The target was a DNA binding protein.

Target sequence: MTNKKQQNKILLNIYAVLDRPANSFGTPIFLPNEAEAVRTFSRAVNAPNTILGLYPDDFVLCHLGTYDLLLGRFENLSLPKQILAARAVLNSVPVAPAPESEQGGETGEGVESND

Starting nanobody, numbered sequentially along the chain: QVQLVESVGGLVQPGDSLRLSCAASGPNFDNYIMAWFRQVPGKEREFVSHIYSSGSTRYADSVEGRFTISRDSAKRTVYLQMNTLAPEDTAAYYCAAMPRDFFARNIFGNVDSWGQGTLVTVSS

This is the structural model for those sequences.
């Protein structure tokens, strides 16, 4: 993969929340990396009046695949990759530990696919 | 935006039943998770129940087994059947339309529209 025409690839990652009891996903969001996804999910889990915070074992942040900004093409994983449940970020600081390999220092929204 | 209108609530005795309805107008009813919340004065609004267009439901522990949520796509209406009512069920009940955007980009949660609320009083 290194040192080929992949150097012109500009990718966003596709994330969605799985509601396990409903066996269904919410609408997706497009973000640069997992750290941003965890930060955005953490903000949603800890906001008032959200179902994610009320039932934190039911909702799981998932990685679905990538979107290539140069080609306008989706590439989905063969199966959604589960990252962490809402329980893992409930009442936490914006930078989530452990279950994600990356930590971001930003708490804002910096995503193209939102709204 | 979807517009929501709840039925008139009521004053009932402990052990009674009451059925609330919420009529929706506007686009995309089937895309919403329809929900009921309630609020006791001086307390925060609390989740009661919701229902997906698929028919999947979730209930707060305090009402499970006593309350039943349902929806009718043809009538664009969501219902809350409340059985075995007790004084602790006294509250203003609100119908809500929730998008499937679990990332909560709104200021305070993921509710697109609230009804005006309807009072249910269970005498003690």
């Amino acid at each position: 993969m290194t040192n080929k025409k992949q150097q012109n690839k500009i990718l966003l990652n596709i994330y969605a929340v799985l509601d396990r009891p409903a066996n269904s996903f919410g609408t997706p969001i497009f973000l640069p990396n997992e750290a941003e996804a965890v930060r955005t999910f953490s903000r949603a889990v800890n906001a008032p009046n959200t179902i994610l915070g009320l039932y934190p074992d039911d909702f799981v942040l998932c990685h679905l695949g990538t979107y290539d900004l140069l080609l306008g093409r989706f590439e989905n994983l063969s199966l959604p990759k589960q990252i962490l449940a809402a329980r893992a970020v409930l009442n936490s600081v914006p930078v989530a530990p452990a279950p994600e390999s990356e930590q971001g220092g930003e708490t804002g929204e910096g995503v193209e696919s939102n709204d | 935006q979807v517009q929501l209108v709840e039925s008139v609530g009521g004053l009932v005795q402990p052990g009674d039943s009451l059925r609330l309805s919420c009529a929706a107008s506007g686009p995309n009813f089937d895309n919403y998770i329809m929900a009921w919340f309630r609020q006791v004065p001086g307390k925060e609004r609390e989740f009661v129940s919701h229902i997906y267009s698929s028919g999947s439901t979730r209930y707060a522990d305090s009402v499970e087994g006593r309350f039943t949520i349902s929806r009718d796509s043809a009538k664009r209406t969501v219902y809350l059947q409340m059985n075995t009512l007790a004084p602790e069920d006294t509250a203003a009940y609100y119908c809500a339309a929730m998008p499937r955007d679990f990332f909560a980009r709104n200021i305070f949660g993921n509710v697109d529209s609230w009804g005006q609320g309807t009072l249910v009083t269970v005498s003690s």

All structures and changes in binding described here came from a model's predictions for each variant, and none was measured.

## Mutant 1

Phe102Tyr, Phe103Tyr and Arg105Lys, all in CDR3, caused a large predicted loss against the starting baseline. The binder's Phe103 had sat among the target's Tyr15, Ala16, Val17, Ile29, Thr40, Phe41 and Leu61, whereas tyrosine reached only Ile29 and Thr40. Its hydroxyl may have been unwelcome in this mostly nonpolar pocket. Tyr102 added a hydrogen bond to target Asp19, and Lys105 made no stable contact. The pose shifted, breaking the salt bridge between binder Arg58 and Asp19.

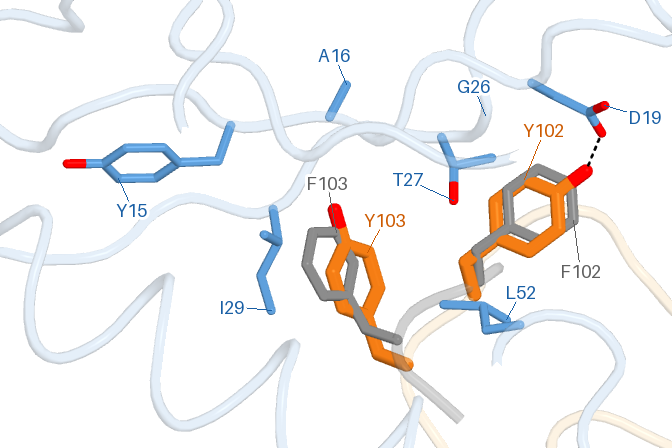
Phe102Tyr and Phe103Tyr near target Tyr15, Asp19 and Ile29, with old side chains gray, new ones orange and target residues blue. Here and below, any dashes link polar atoms that lie close in one sampled model; a bond that most other predictions lack is treated as absent in the text.

## Mutant 2

With Arg58Gly in CDR2 and Arg105Asn in CDR3, the nanobody was a much poorer predicted binder. Arg58 had formed salt bridges with the target's Asp19 and Asp58 and lain against Ile51, Tyr55 and Phe59. Glycine offered only a backbone hydrogen bond to Tyr55, and the pose moved. Asn105 removed a positive charge near target Arg43, but any benefit was probably outweighed by the lost salt bridges.

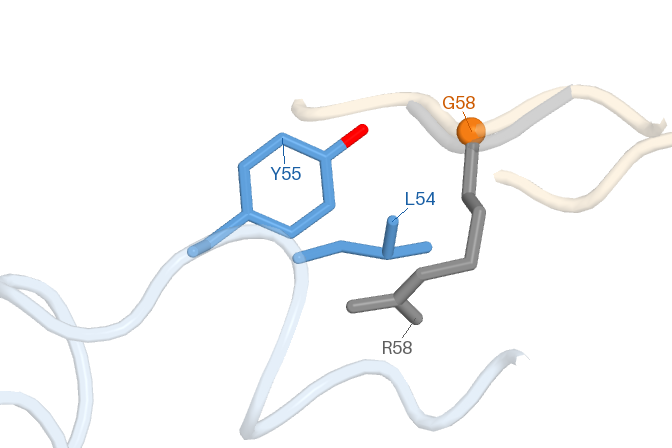
Arg58Gly beside target Leu54 and Tyr55, with the old binder superimposed on the new pose.

## Mutant 3

Tyr59Phe in CDR2 and Phe103Leu in CDR3 made binding less likely, by the model. Binder residue 59 kept its backbone hydrogen bond to target Tyr55. Leu103 still touched the target's Val17, Ile29, Thr40 and Phe41 but fell short of Tyr15, Ala16 and Leu61, suggesting that it underfilled the pocket.

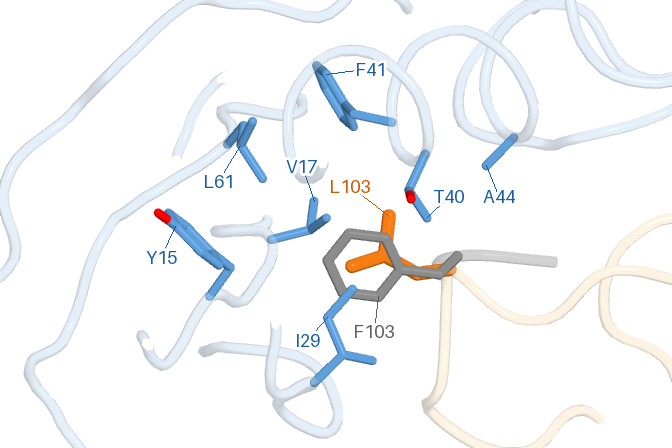
Phe103Leu among target Tyr15, Val17, Ile29, Phe41 and Leu61.

## Mutant 4

Phe103Trp and Arg105Leu in CDR3 produced a predicted gain. Tryptophan retained the phenylalanine's pocket contacts and added a hydrogen bond, available through its ring NH, to the backbone of target Thr27. Arg105 had placed a positive charge near the target's Arg43, whereas leucine rested against Arg43 and Ala44 on that helix. Both the added bond and the relieved repulsion could have helped, and this mutant became the baseline.

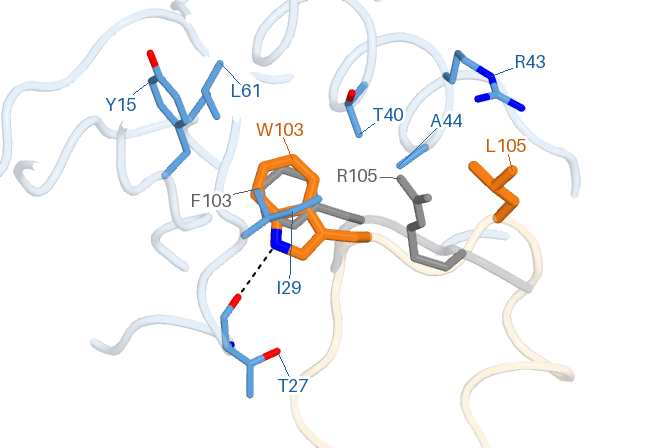
Phe103Trp and Arg105Leu with target Thr27, Ile29, Arg43 and Ala44.

## Mutant 5

Arg58Gly and Tyr59Val in CDR2, with Leu105Phe in CDR3, led to a large predicted loss. Phe105 kept the leucine's contacts, but Gly58 gave up the salt bridges and Val59 no longer bonded to target Tyr55. Hydrogen bonds from binder Tyr52 to target Asp19 and from binder Arg100 to target Phe25 also disappeared. The weakened polar network was a plausible cause.

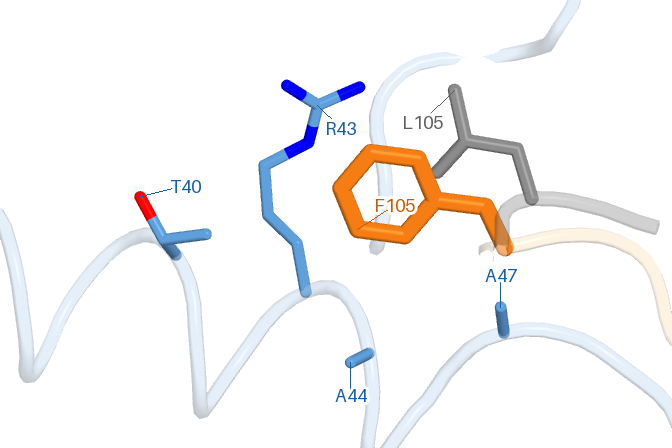
Leu105Phe near target Arg43 and Ala44, with the old binder superimposed on the new pose.

## Mutant 6

The CDR3 replacements Asp101Thr, Ala104Phe and Ile107Leu left the nanobody far less likely to bind, by the model. In the baseline, Asp101 had grazed target Thr27, Ala104 had grazed Ala44 and Thr50, and Ile107 had met Asn49 through packing and a backbone hydrogen bond. The mutant could not be placed reliably, so no new contacts were available to explain the result.

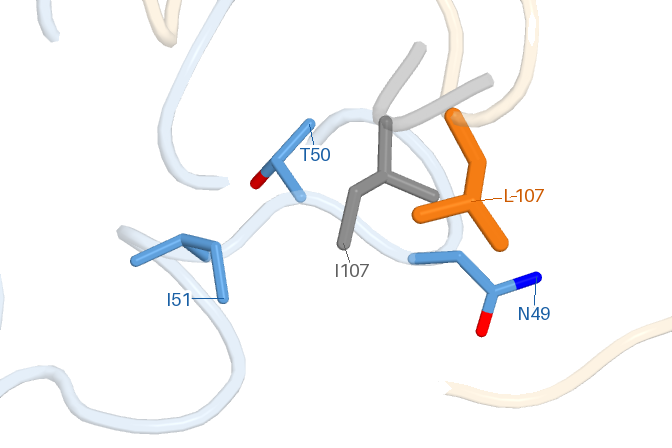
Ile107Leu near target Asn49, Thr50 and Ile51, with the mutant superimposed on the baseline pose.

## Mutant 7

Arg100Gln and Gly109Asp, both in CDR3, gave a better predicted binder. Glutamine preserved the hydrogen bonds to target Ser24 and the backbones of Phe25 and Thr27, dropping one additional bond to Thr27. A neutral polar side chain thus appeared sufficient here. Binder residue 109 had no lasting target contact before or after. The contacts did not account for the gain, and both replacements entered the baseline.

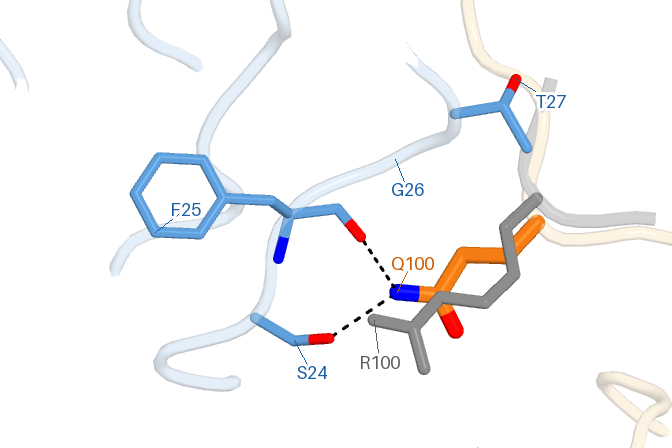
Arg100Gln alongside target Ser24, Phe25, Gly26 and Thr27.

## Mutant 8

Combining Ser56Gly in CDR2 with Phe102Leu and Leu105Phe in CDR3 brought a large predicted loss. Leu102 kept the target's Val17, Gly26 and Phe59 but lost Ile51 and Leu52, probably being too small to span this hydrophobic patch. Gly56 only brushed target Ala22, and Phe105 left Arg43, Ala44 and Ala47. The binder gained contacts around target Ser24 but lost backbone hydrogen bonds to Tyr55.

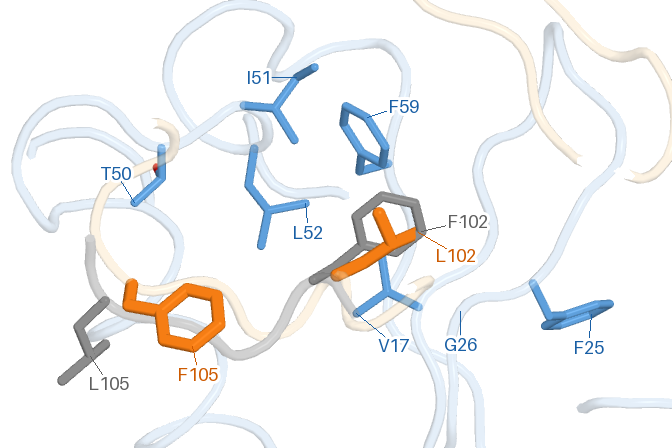
Phe102Leu and Leu105Phe with target Val17, Thr50, Ile51, Leu52 and Phe59.

## Mutant 9

Phe102Ile, Trp103Phe and Leu105Ile in CDR3 yielded a much poorer predicted binder. Ile102 touched only the target's Val17 and Phe59, Phe103 lacked the hydrogen bond to Thr27, and Ile105 retained only Ala47. Binder Gln100 also lost its bonds to target Ser24 and Phe25. Hydrophobicity alone seemed insufficient without matching size and shape.

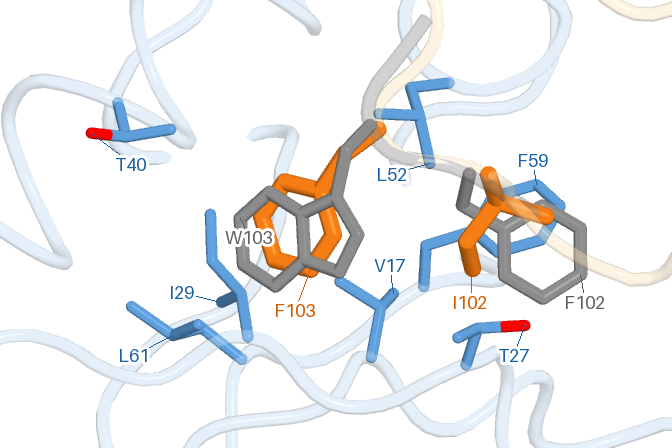
Phe102Ile and Trp103Phe among target Val17, Thr27, Ile29, Leu52 and Phe59.

## Mutant 10

Ser56Ala in CDR2, together with Gln100Arg and Leu105Phe in CDR3, sharply lowered the predicted likelihood of binding. Ala56 still lay against target Ala22. Arg100 traded the hydrogen bond to target Phe25 for another to Thr27, and Phe105 kept Arg43 and Ala44 but lost Ala47. These modest changes did not readily explain so large a loss.

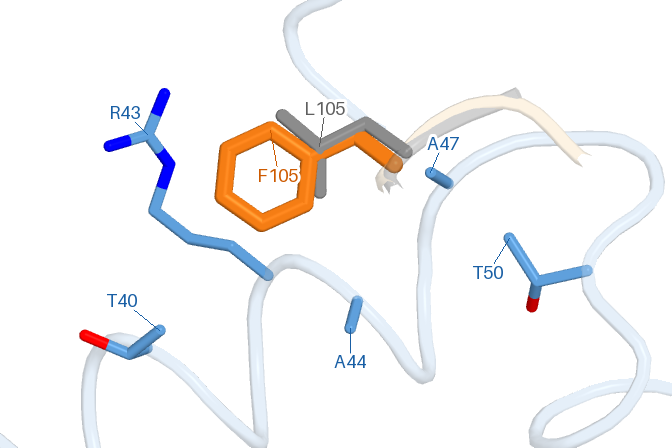
Leu105Phe beside target Thr40, Arg43, Ala44 and Ala47.

## Mutant 11

For Arg58Lys and Tyr59Asp in CDR2 plus Phe102Ala in CDR3, the model predicted a large loss. No dependable pose emerged. Alanine presumably could not cover the hydrophobic patch that Phe102 had occupied, and the binder's Asp59 introduced a negative charge next to the position that had paired with two target aspartates.

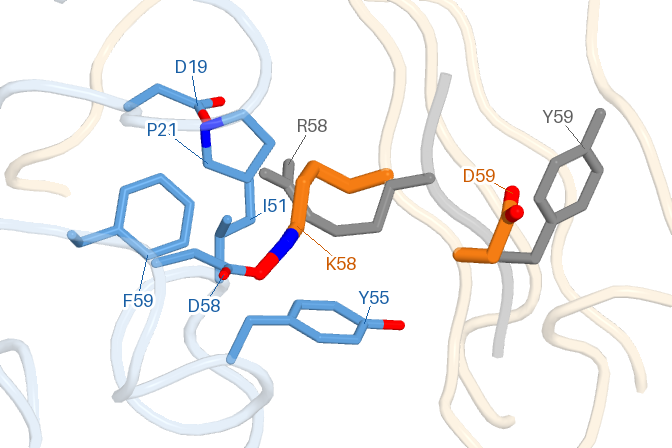
Arg58Lys and Tyr59Asp with target Asp19, Tyr55, Asp58 and Phe59.

## Mutant 12

Trp103Phe, Leu105Arg and Asn110Ser in CDR3 resulted in a predicted loss. The first two restored the starting residues, removing the tryptophan's hydrogen bond to target Thr27 and returning a positive charge near Arg43. Binder Ile107 stopped packing against target Asn49, while binder residue 110 remained without a stable contact. The result was consistent with the reading of mutant 4.

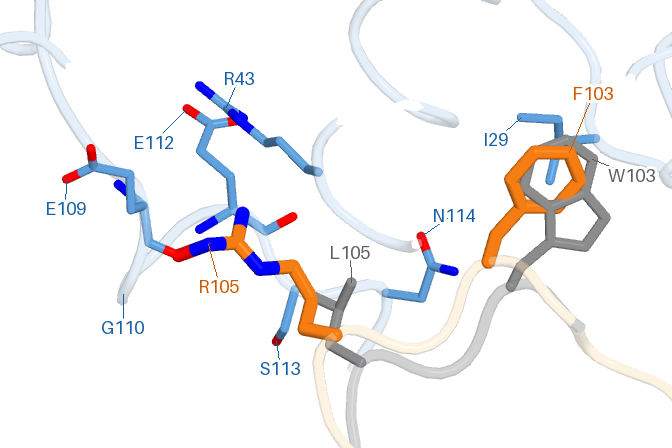
Trp103Phe and Leu105Arg with target Ile29, Arg43 and residues from Glu109 to Asn114.

## Mutant 13

Arg58Lys in CDR2 and Asp101His in CDR3 made a far poorer predicted binder. Yet lysine kept both salt bridges and the packing against target Tyr55 and Phe59, His101 formed a hydrogen bond to Thr27, and binder Ile107 gained contacts with target Asn49 and Ile51. The contacts therefore left the loss unexplained, and either replacement could have caused it.

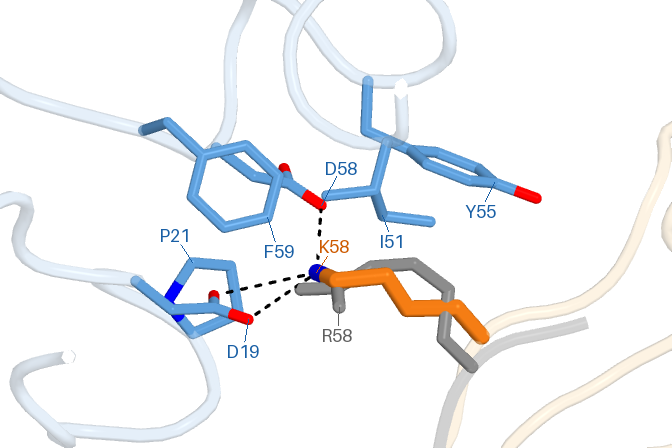
Arg58Lys near target Asp19, Tyr55, Asp58 and Phe59.

## Mutant 14

Arg58Leu in CDR2 and Ile107Val in CDR3 came with a large predicted loss. Val107 still touched target Asn49. Leu58 lay against the target's Ile51 and Tyr55 but lost Phe59 and could not pair with Asp19 or Asp58. Nonpolar packing apparently did not substitute for arginine at this acidic site.

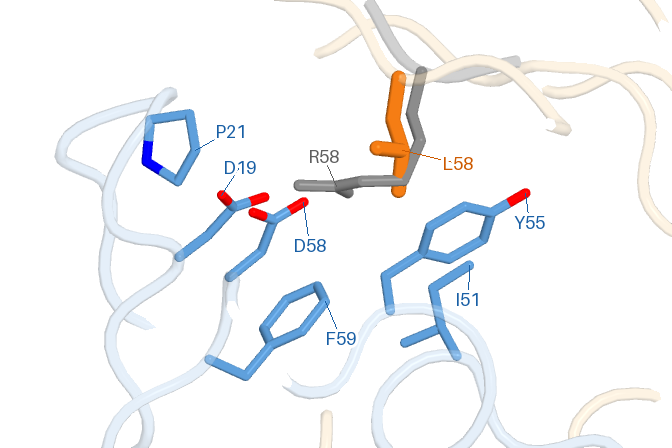
Arg58Leu near target Asp19, Ile51, Tyr55 and Asp58.

## Mutant 15

Tyr52Phe in CDR2, with Asp101Gly and Leu105Tyr in CDR3, made binding much less likely, by the model. The resulting pose was too uncertain to interpret. Phenylalanine lacked the hydroxyl with which Tyr52 could bond to target Asp19, glycine may have loosened CDR3, and tyrosine added bulk where Leu105 had met the target helix. Their contributions could not be separated.

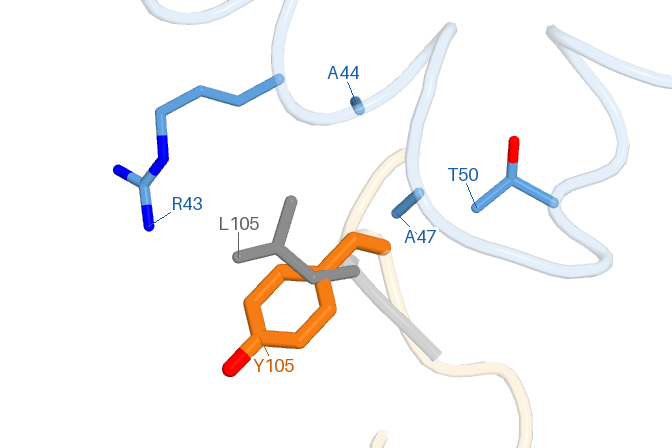
Leu105Tyr near target Arg43, Ala44 and Ala47, with the mutant superimposed on the baseline pose.

## Mutant 16

The CDR2 pair Tyr52Lys and Tyr59Pro incurred a large predicted loss. Lys52 formed salt bridges with the target's Asp19 and Asp58 but left Ala22, while binder Arg58 lost target Asp19 and Phe59, suggesting competition between the two positive side chains. Pro59, which has no backbone NH, lost the hydrogen bond to target Tyr55.

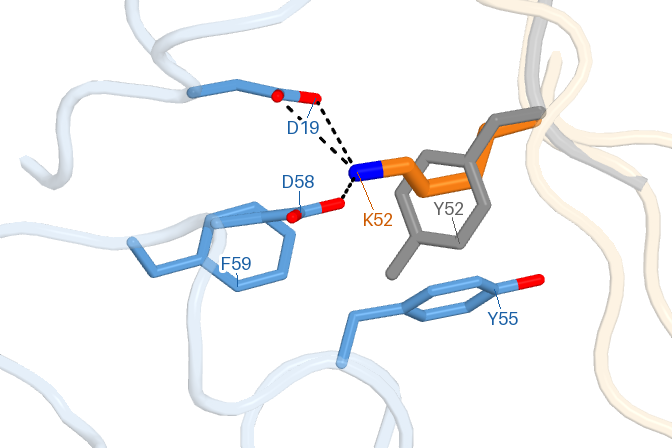
Tyr52Lys near target Asp19, Tyr55 and Asp58, with the old binder superimposed on the new pose.

## Mutant 17

Asn28Gly in CDR1, Ser56Ala in CDR2 and Pro99Thr in CDR3 delivered a predicted gain and were carried forward. Ala56 stayed against target Ala22, and binder residues 28 and 99 had no persistent target contact before or after. Binder Tyr52 gained packing against target Asp19 and Ser24, and binder Ile107 regained its backbone hydrogen bond with target Asn49. The loops may have settled differently, though no single replacement could be credited.

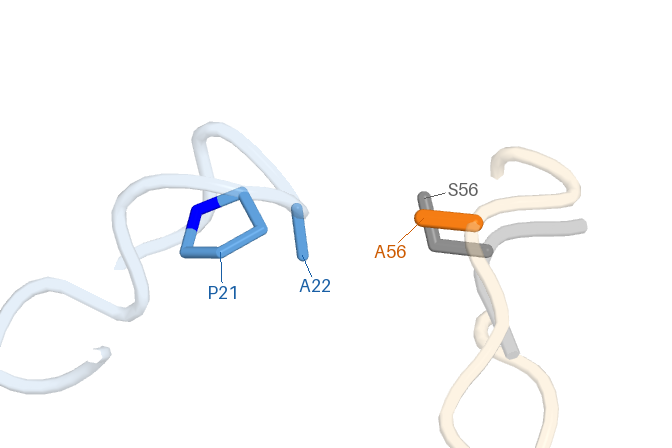
Ser56Ala beside target Pro21 and Ala22.

## Final design

Mutant 17 was the best design, a far better predicted binder than the starting nanobody, with a confidently modelled interface. It carried Asn28Gly, Ser56Ala, Pro99Thr, Arg100Gln, Phe103Trp, Arg105Leu and Gly109Asp.

Final sequence: QVQLVESVGGLVQPGDSLRLSCAASGPGFDNYIMAWFRQVPGKEREFVSHIYSSGATRYADSVEGRFTISRDSAKRTVYLQMNTLAPEDTAAYYCAAMTQDFWALNIFDNVDSWGQGTLVTVSS

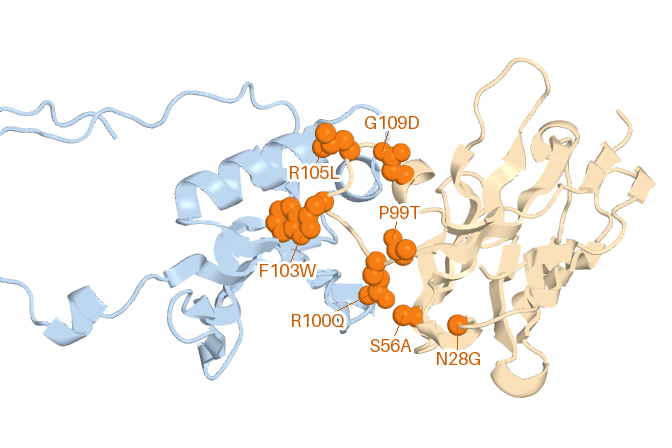
The final complex, with the target pale blue, the binder pale orange and side chains that differ from the start as orange spheres.

## What the predictions favored

In CDR3, the predictions favored two aromatic anchors: Phe102 across the target's Val17, Ile51, Leu52 and Phe59, and Trp103 in the neighboring pocket, bonded to the Thr27 backbone. They also favored binder Leu105 against the target helix at Arg43, neutral Gln100 along target Ser24 to Thr27, and Ile107 at target Asn49. In CDR2, they favored Arg58 paired with the target's Asp19 and Asp58, Tyr52 bonded to Asp19, a small residue at 56 against target Ala22, and a backbone hydrogen bond from Tyr59 to target Tyr55.

Because replacements were always combined, these preferences remained inferences. The predictions argued against tyrosine or smaller aliphatic residues at binder positions 102 and 103, a positive charge or aromatic ring at 105, and any tested substitute for Tyr52 or Arg58.